Substitutions in a nanobody designed against a Rhizorhapis anti-anti-sigma regulatory factor

The target was the Rhizorhapis anti-anti-sigma regulatory factor sequence: MKTINLPDVIDRTVATGLALELSDALGGNDGLIINAAKVRQIGQCGLQLLVSAALTSVRREQSFAIAEPSDAFAGAVRIAGLQRHLSGHAVQAL

The starting nanobody, numbered sequentially along its chain, was: DVQLVESGGGLVQPGGSLRLSCAASGRTDNIIFMGWFRQAPGKEREFVVAISDDGSTYDAVSLEGRFTISRDNAKNTVYLQINSLRPEDTAVYYCASIGFDQSPSGSFWMITAYWGQGTLVTVSS

Here is the predicted structure of the unmutated complex.
Amino acid sequence: MKTINLPDVIDRTVATGLALELSDALGGNDGLIINAAKVRQIGQCGLQLLVSAALTSVRREQSFAIAEPSDAFAGAVRIAGLQRHLSGHAVQAL
Amino acid sequence: DVQLVESGGGLVQPGGSLRLSCAASGRTDNIIFMGWFRQAPGKEREFVVAISDDGSTYDAVSLEGRFTISRDNAKNTVYLQINSLRPEDTAVYYCASIGFDQSPSGSFWMITAYWGQGTLVTVSS
Repeated sequence: MKTINLPDVIDRTVATGLALELSDALGGNDGLIINAAKVRQIGQCGLQLLVSAALTSVRREQSFAIAEPSDAFAGAVRIAGLQRHLSGHAVQAL
Repeated sequence: DVQLVESGGGLVQPGGSLRLSCAASGRTDNIIFMGWFRQAPGKEREFVVAISDDGSTYDAVSLEGRFTISRDNAKNTVYLQINSLRPEDTAVYYCASIGFDQSPSGSFWMITAYWGQGTLVTVSS
């Protein structure tokens, strides 16, 4: 089980290093924990990298988990994931 | 606790097109992605395409845009459009749903995946 600790701000400048860490961690067979406790801001580039890592974990039948998601992290994921659900019926009615 | 039913597989000629369907039922409220994977004979399962709750799509780069996912939220159904079919696209295509299960405190989010039974696509001349 490998753990990656996300930094407080995840933007395009951090993304290349994060992609390399994720690629290296996914090369093992141990499963992956992403610690999001320090995250204050995460952009679309960072979210896309985490989605890519999750899909890779699913393909390889390896565990993937988020530990201690900060309020900012949870909010960013909720907004990206909830927009369609919250507006699924209302959007179709518009 | 998600059931996935794929349909639409079959035998097609090279250059043809095919549309696969995957209907989800059961506990669908925590699904964040639905998508397609495939496994060709003698090869490892590979990612094809996925679509998130917000409509964002995620494609395998190696497939050169020939695979398009779309979704019908009213029916909890996703579709895979496969164009310009090639013999190397021959595989069993699996639908998957991916969601988060949170611990009671919310301090731990676990990825949970459910798989369909697969539908065979054969591309032969």

All structures and binding outcomes described here were computed rather than measured.

The first trial combined D53→W and Y58→E in the binder's CDR2, and the predicted consequence for complex formation was a gain. D53 had formed a salt bridge and a backbone hydrogen bond with target R84, whereas W53 lay against target L47, V51, A80 and R84, a largely nonpolar patch suited to an indole. Position 58 exchanged contact with target V51 for contact with L55 and a salt bridge to R59. The pose also shifted, and neither substitution could be credited alone. The pair became the baseline.

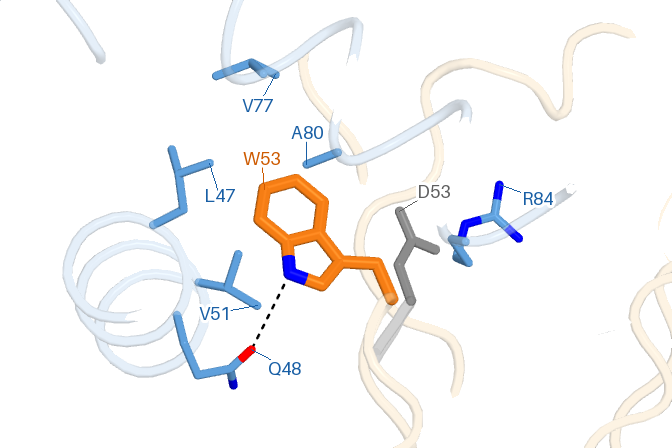
D53→W near target L47, V51, A80 and R84, with the old binder overlaid on the new pose, the old side chain gray, the new one orange and target residues blue. Only one of the repeated predictions is pictured each time, with dashes for its possible hydrogen bonds; the description keeps to bonds found in a majority of the models.

In trial 2, the binder carrying F33→A in CDR1 was predicted to far outperform the baseline. F33 had touched target V51, A54 and L55, while alanine made no stable contact. In CDR3, however, I98 reached target L55 and A113 regained target V58. That loop may have settled more favorably, although the contacts did not account for so large a gain. A33 was carried forward.

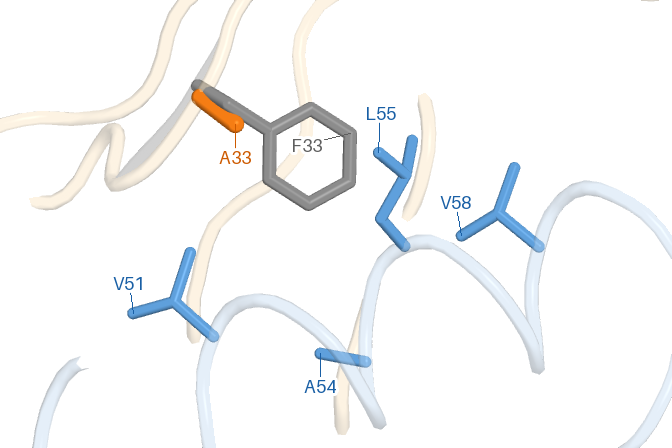
F33→A beside target V51, A54, L55 and V58.

With A50→W in CDR2 and W109→F in CDR3, trial 3 left the baseline as much the better predicted binder. Both positions kept their partners: target L55 for the first, and target I66, P69, F73, A74 and V77 for the second. Among changes elsewhere, binder I111 lost its backbone hydrogen bond to target F64. Crowding at 50 or poorer filling at 109 could have been responsible.

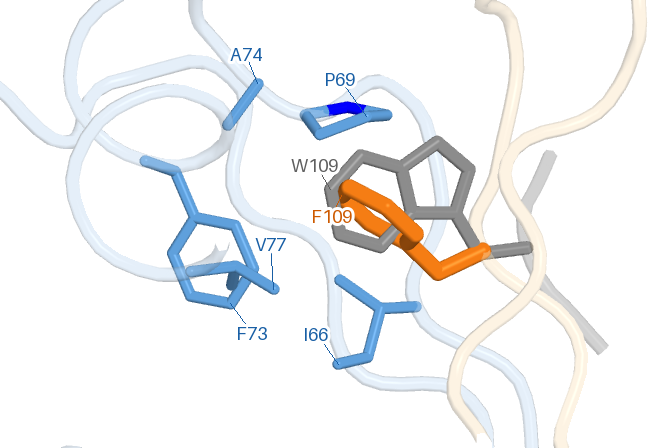
W109→F among target I66, P69, F73, A74 and V77.

Trial 4 paired I98→L with F100→L in CDR3, which severely impaired predicted binding. L98 added target A54 to its contacts with L55 and V58, but L100 lost the contact that phenylalanine had made with target I66, perhaps for lack of reach. Binder E58 also traded its salt bridge with target R59 for a hydrogen bond to target S52.

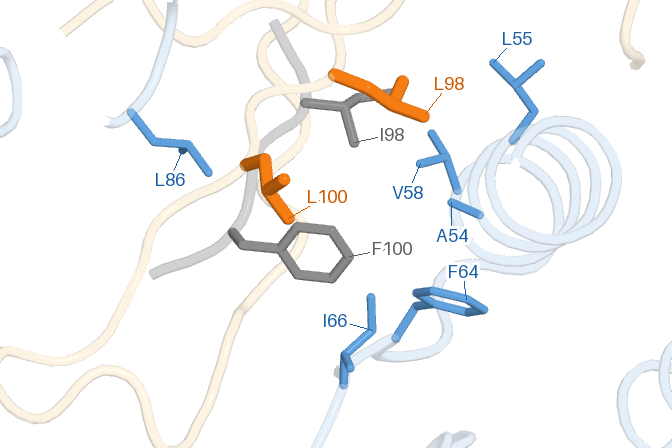
I98→L and F100→L near target A54, L55, V58, F64 and I66.

The CDR1 variant of trial 5, I31→K, was expected to bind far more weakly than the baseline. I31 had only grazed target R84, and the lysine variant could not be placed on the target with confidence. Repulsion between lysine and arginine was plausible, but there were no reliable contacts to support it.

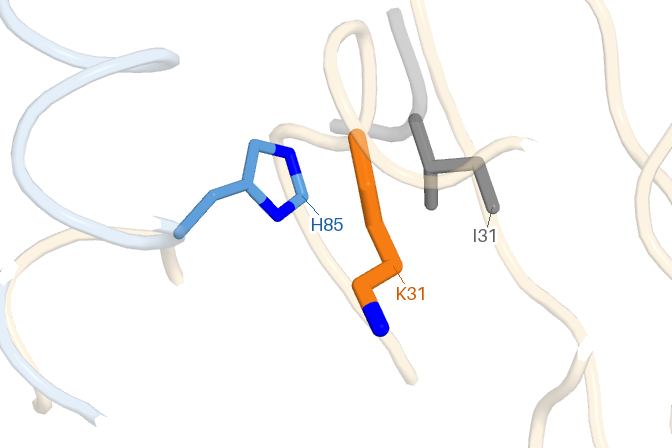
I31→K near target H85.

In trial 6, W53→M together with I98→L produced looser predicted binding. Methionine retained target A80 and R84 but lost Q44, L47 and V51, suggesting that a slender chain covered this patch less well than a broad ring. L98 again added target A54, and since it had also appeared in trial 4, it could have contributed to both losses.

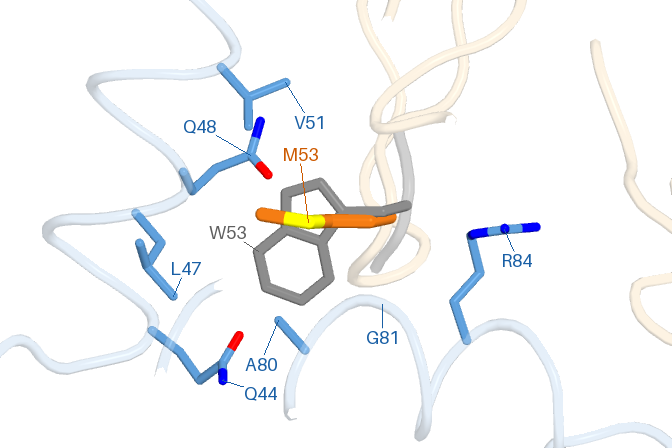
W53→M near target Q44, L47, V51, A80 and R84.

For trial 7, D54→S in CDR2 and A113→V in CDR3 made essentially no predicted difference to complex formation. Serine touched target Q48 as aspartate had, and valine kept alanine's contact with target V58. Neither reached a new partner, and the baseline was retained.

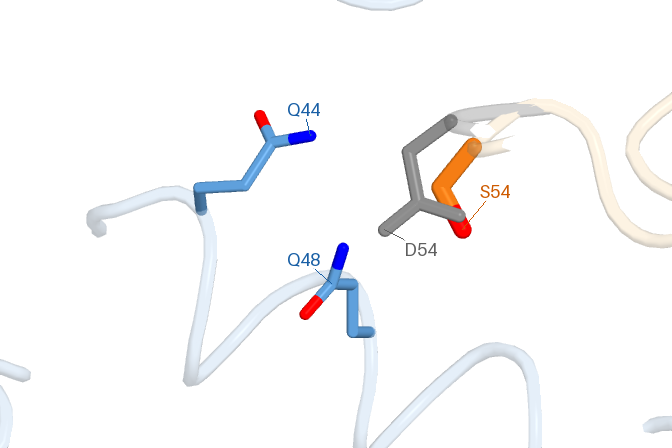
D54→S beside target Q44 and Q48.

The binder of trial 8, carrying D54→G and the CDR3 substitution S107→G, was predicted to underperform the baseline. G54 gave up target Q48, and neighboring W53 lost target L47. G107 preserved the backbone hydrogen bond to target E68, which needs no side chain. Two glycines may have made the loops more flexible and costlier to order on binding.

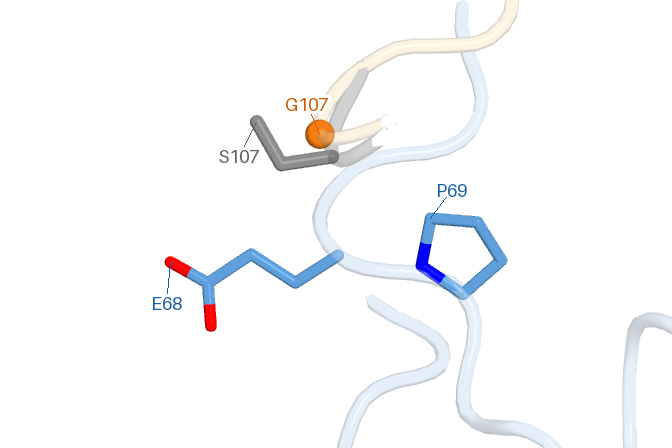
S107→G beside target E68 and P69.

When I31→Y and W109→M were introduced in trial 9, the baseline remained the stronger predicted binder by a wide margin. Y31 gained packing and a backbone hydrogen bond with target R84. M109 kept most of tryptophan's contacts but no longer reached target V77, and binder F108 lost target A65. Alongside trial 3, this suggested that the hydrophobic site needed the full indole, although neither trial changed W109 alone.

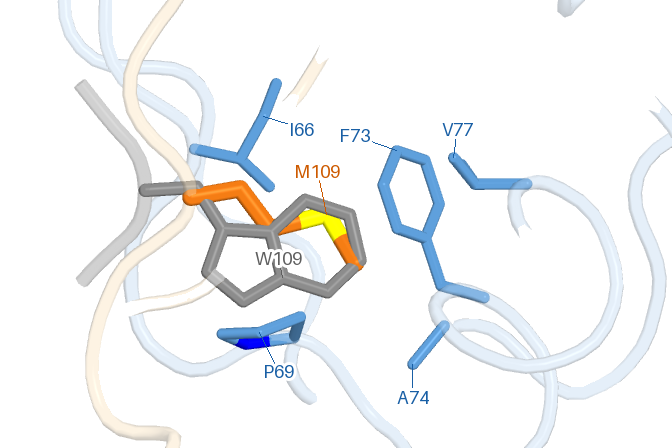
W109→M among target I66, P69, F73, A74 and V77.

Trial 10 made F100→W and I111→L in CDR3, which impaired predicted binding. W100 added target F64 to its contact with I66. L111 kept target A54 and F64, including the backbone hydrogen bond, and picked up target V58 as binder A113 lost it. The contacts gave no clear reason for the decline.

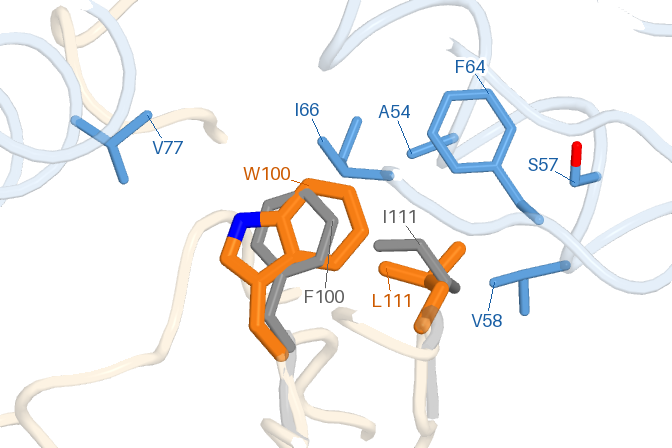
F100→W and I111→L near target A54, V58, F64 and I66.

With D54→A alone in trial 11, the binder was expected to bind about as tightly as the baseline. Contact with target Q48 became marginal, implying that the aspartate had contributed little. The substitution was not kept.

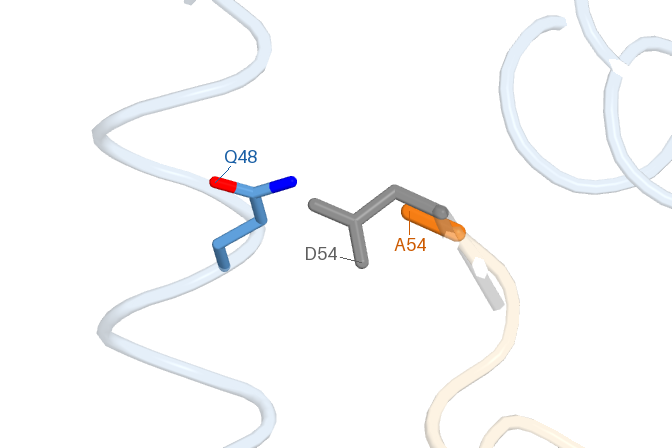
D54→A beside target Q48.

In trial 12, D54→F with M110→R in CDR3 produced tighter predicted binding. Where aspartate had touched only target Q48, phenylalanine spanned Q44, L47, Q48 and A80, taking over L47 from binder W53. M110 had rested on target A65, whereas arginine merely brushed F64 and A65. Binder E58 also gained a hydrogen bond to target S52. Broader coverage by the ring seemed the likelier cause, but it was not isolated. Both substitutions entered the baseline.

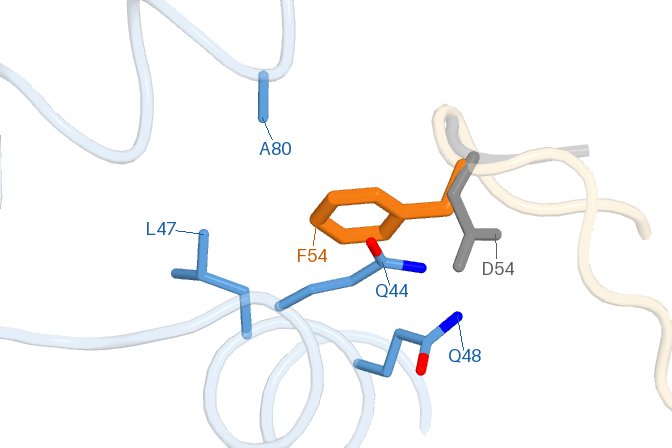
D54→F against target Q44, L47, Q48 and A80.

The CDR1 pair of trial 13, I31→F and A33→Y, had no appreciable predicted effect on complex formation. F31 stayed as peripheral to target R84 as isoleucine had been. Y33, replacing a residue that scarcely met target V51, touched V51, S52 and L55 and hydrogen-bonded to Q48 and S52. The cost of stripping water from these polar groups may have offset the new contacts. The baseline was unchanged.

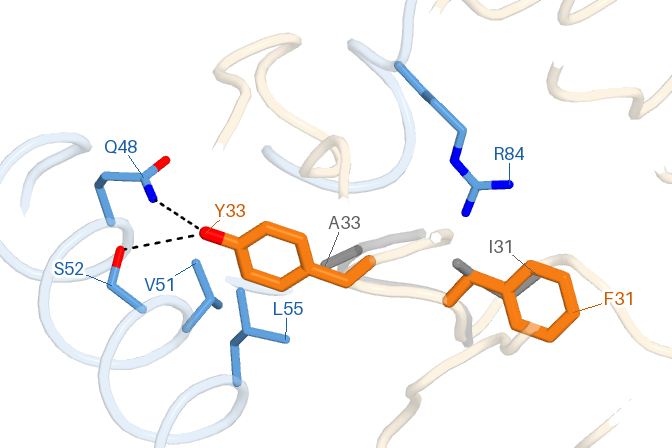
I31→F and A33→Y near target Q48, V51, S52, L55 and R84.

In trial 14, the binder carrying S52→R and F54→I in CDR2 was predicted to fall short of the baseline. Serine had hardly touched target V51, while arginine leaned on it and hydrogen-bonded to target S52. Binder E58 lost its contacts with target S52 and L55. I54 kept target Q48 and A80 but lost Q44 and L47, consistent with a preference for a wider ring there.

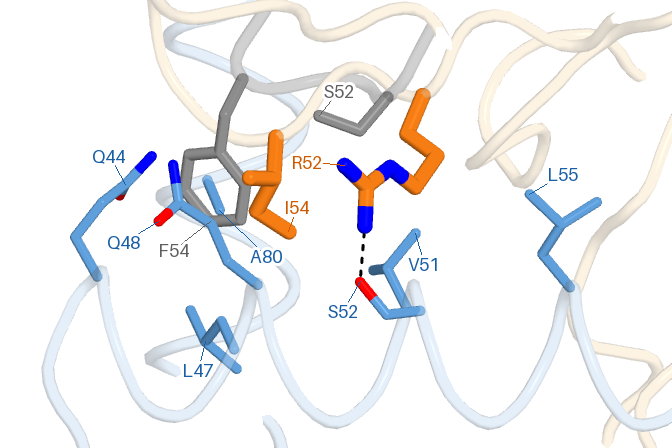
S52→R and F54→I near target Q44, L47, Q48, V51, S52 and A80.

With S52→M and the CDR3 substitution F108→Y, trial 15 roughly matched the baseline in predicted binding. Methionine extended to target V51, S52 and L55, but binder E58 again lost its hydrogen bond to target S52, possibly cancelling the benefit. Y108 lay on target A65 and A67 just as phenylalanine had. Neither substitution was kept.

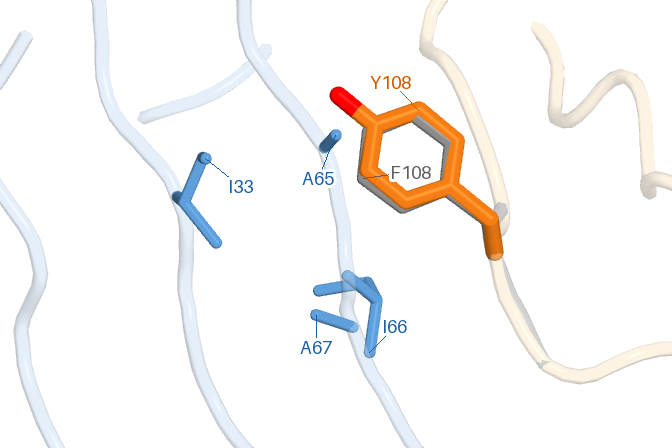
F108→Y beside target A65, I66 and A67.

Trial 16 made A33→Y alone, which left predicted binding essentially unmoved. Tyrosine went beyond alanine's faint touch on target V51 to rest on V51 and L55, without the hydrogen bonds of trial 13. Because this ring was tolerated in the later baseline, bulk alone did not explain the result of trial 2. A33 was retained.

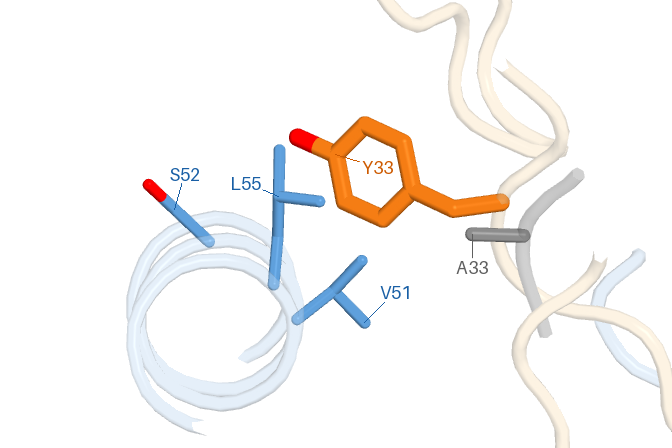
A33→Y beside target V51, S52 and L55.

The best design was that of trial 12, carrying F33→A, D53→W, D54→F, Y58→E and M110→R. It was predicted to bind far better than the starting nanobody, with a confidently modelled interface.

Its sequence was: DVQLVESGGGLVQPGGSLRLSCAASGRTDNIIAMGWFRQAPGKEREFVVAISWFGSTEDAVSLEGRFTISRDNAKNTVYLQINSLRPEDTAVYYCASIGFDQSPSGSFWRITAYWGQGTLVTVSS

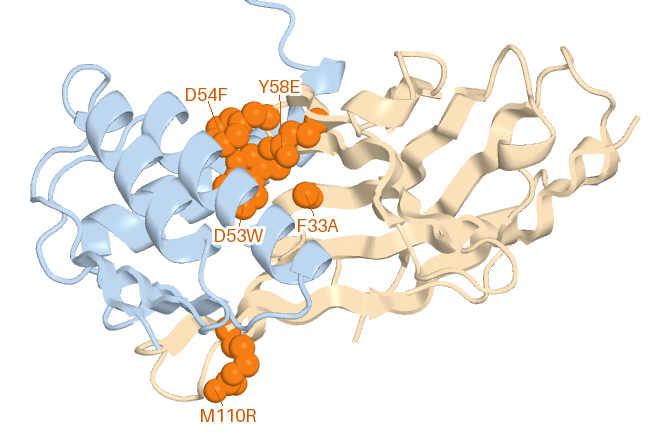
The final complex, with the target pale blue, the binder pale orange and side chains differing from the start shown as orange spheres.

Overall, the predictions favored hydrophobic coverage of the target's helices, joined to backbone hydrogen bonds from binder S107, W109 and I111 to target E68, I66 and F64. In CDR3 they favored tryptophan at 109, against target I66, P69, F73, A74 and V77, an aromatic at 108, and the original I98, F100 and I111. In CDR2 they favored broad aromatics, with W53 on target V77, A80 and R84 and F54 on Q44, L47, Q48 and A80, together with glutamate at 58 beside target S52 and L55. Most of these preferences were inferred from paired substitutions. The clearest single result was that alanine at binder position 33 far outperformed phenylalanine, with tyrosine later offering no advantage.

The predictions argued against lysine at binder position 31 and, less directly, against smaller side chains at 53 or 109, tryptophan at 50, arginine at 52, leucine at 98, replacement of F100 or I111, and paired loop glycines. Additional contacts did not by themselves ensure better predicted binding.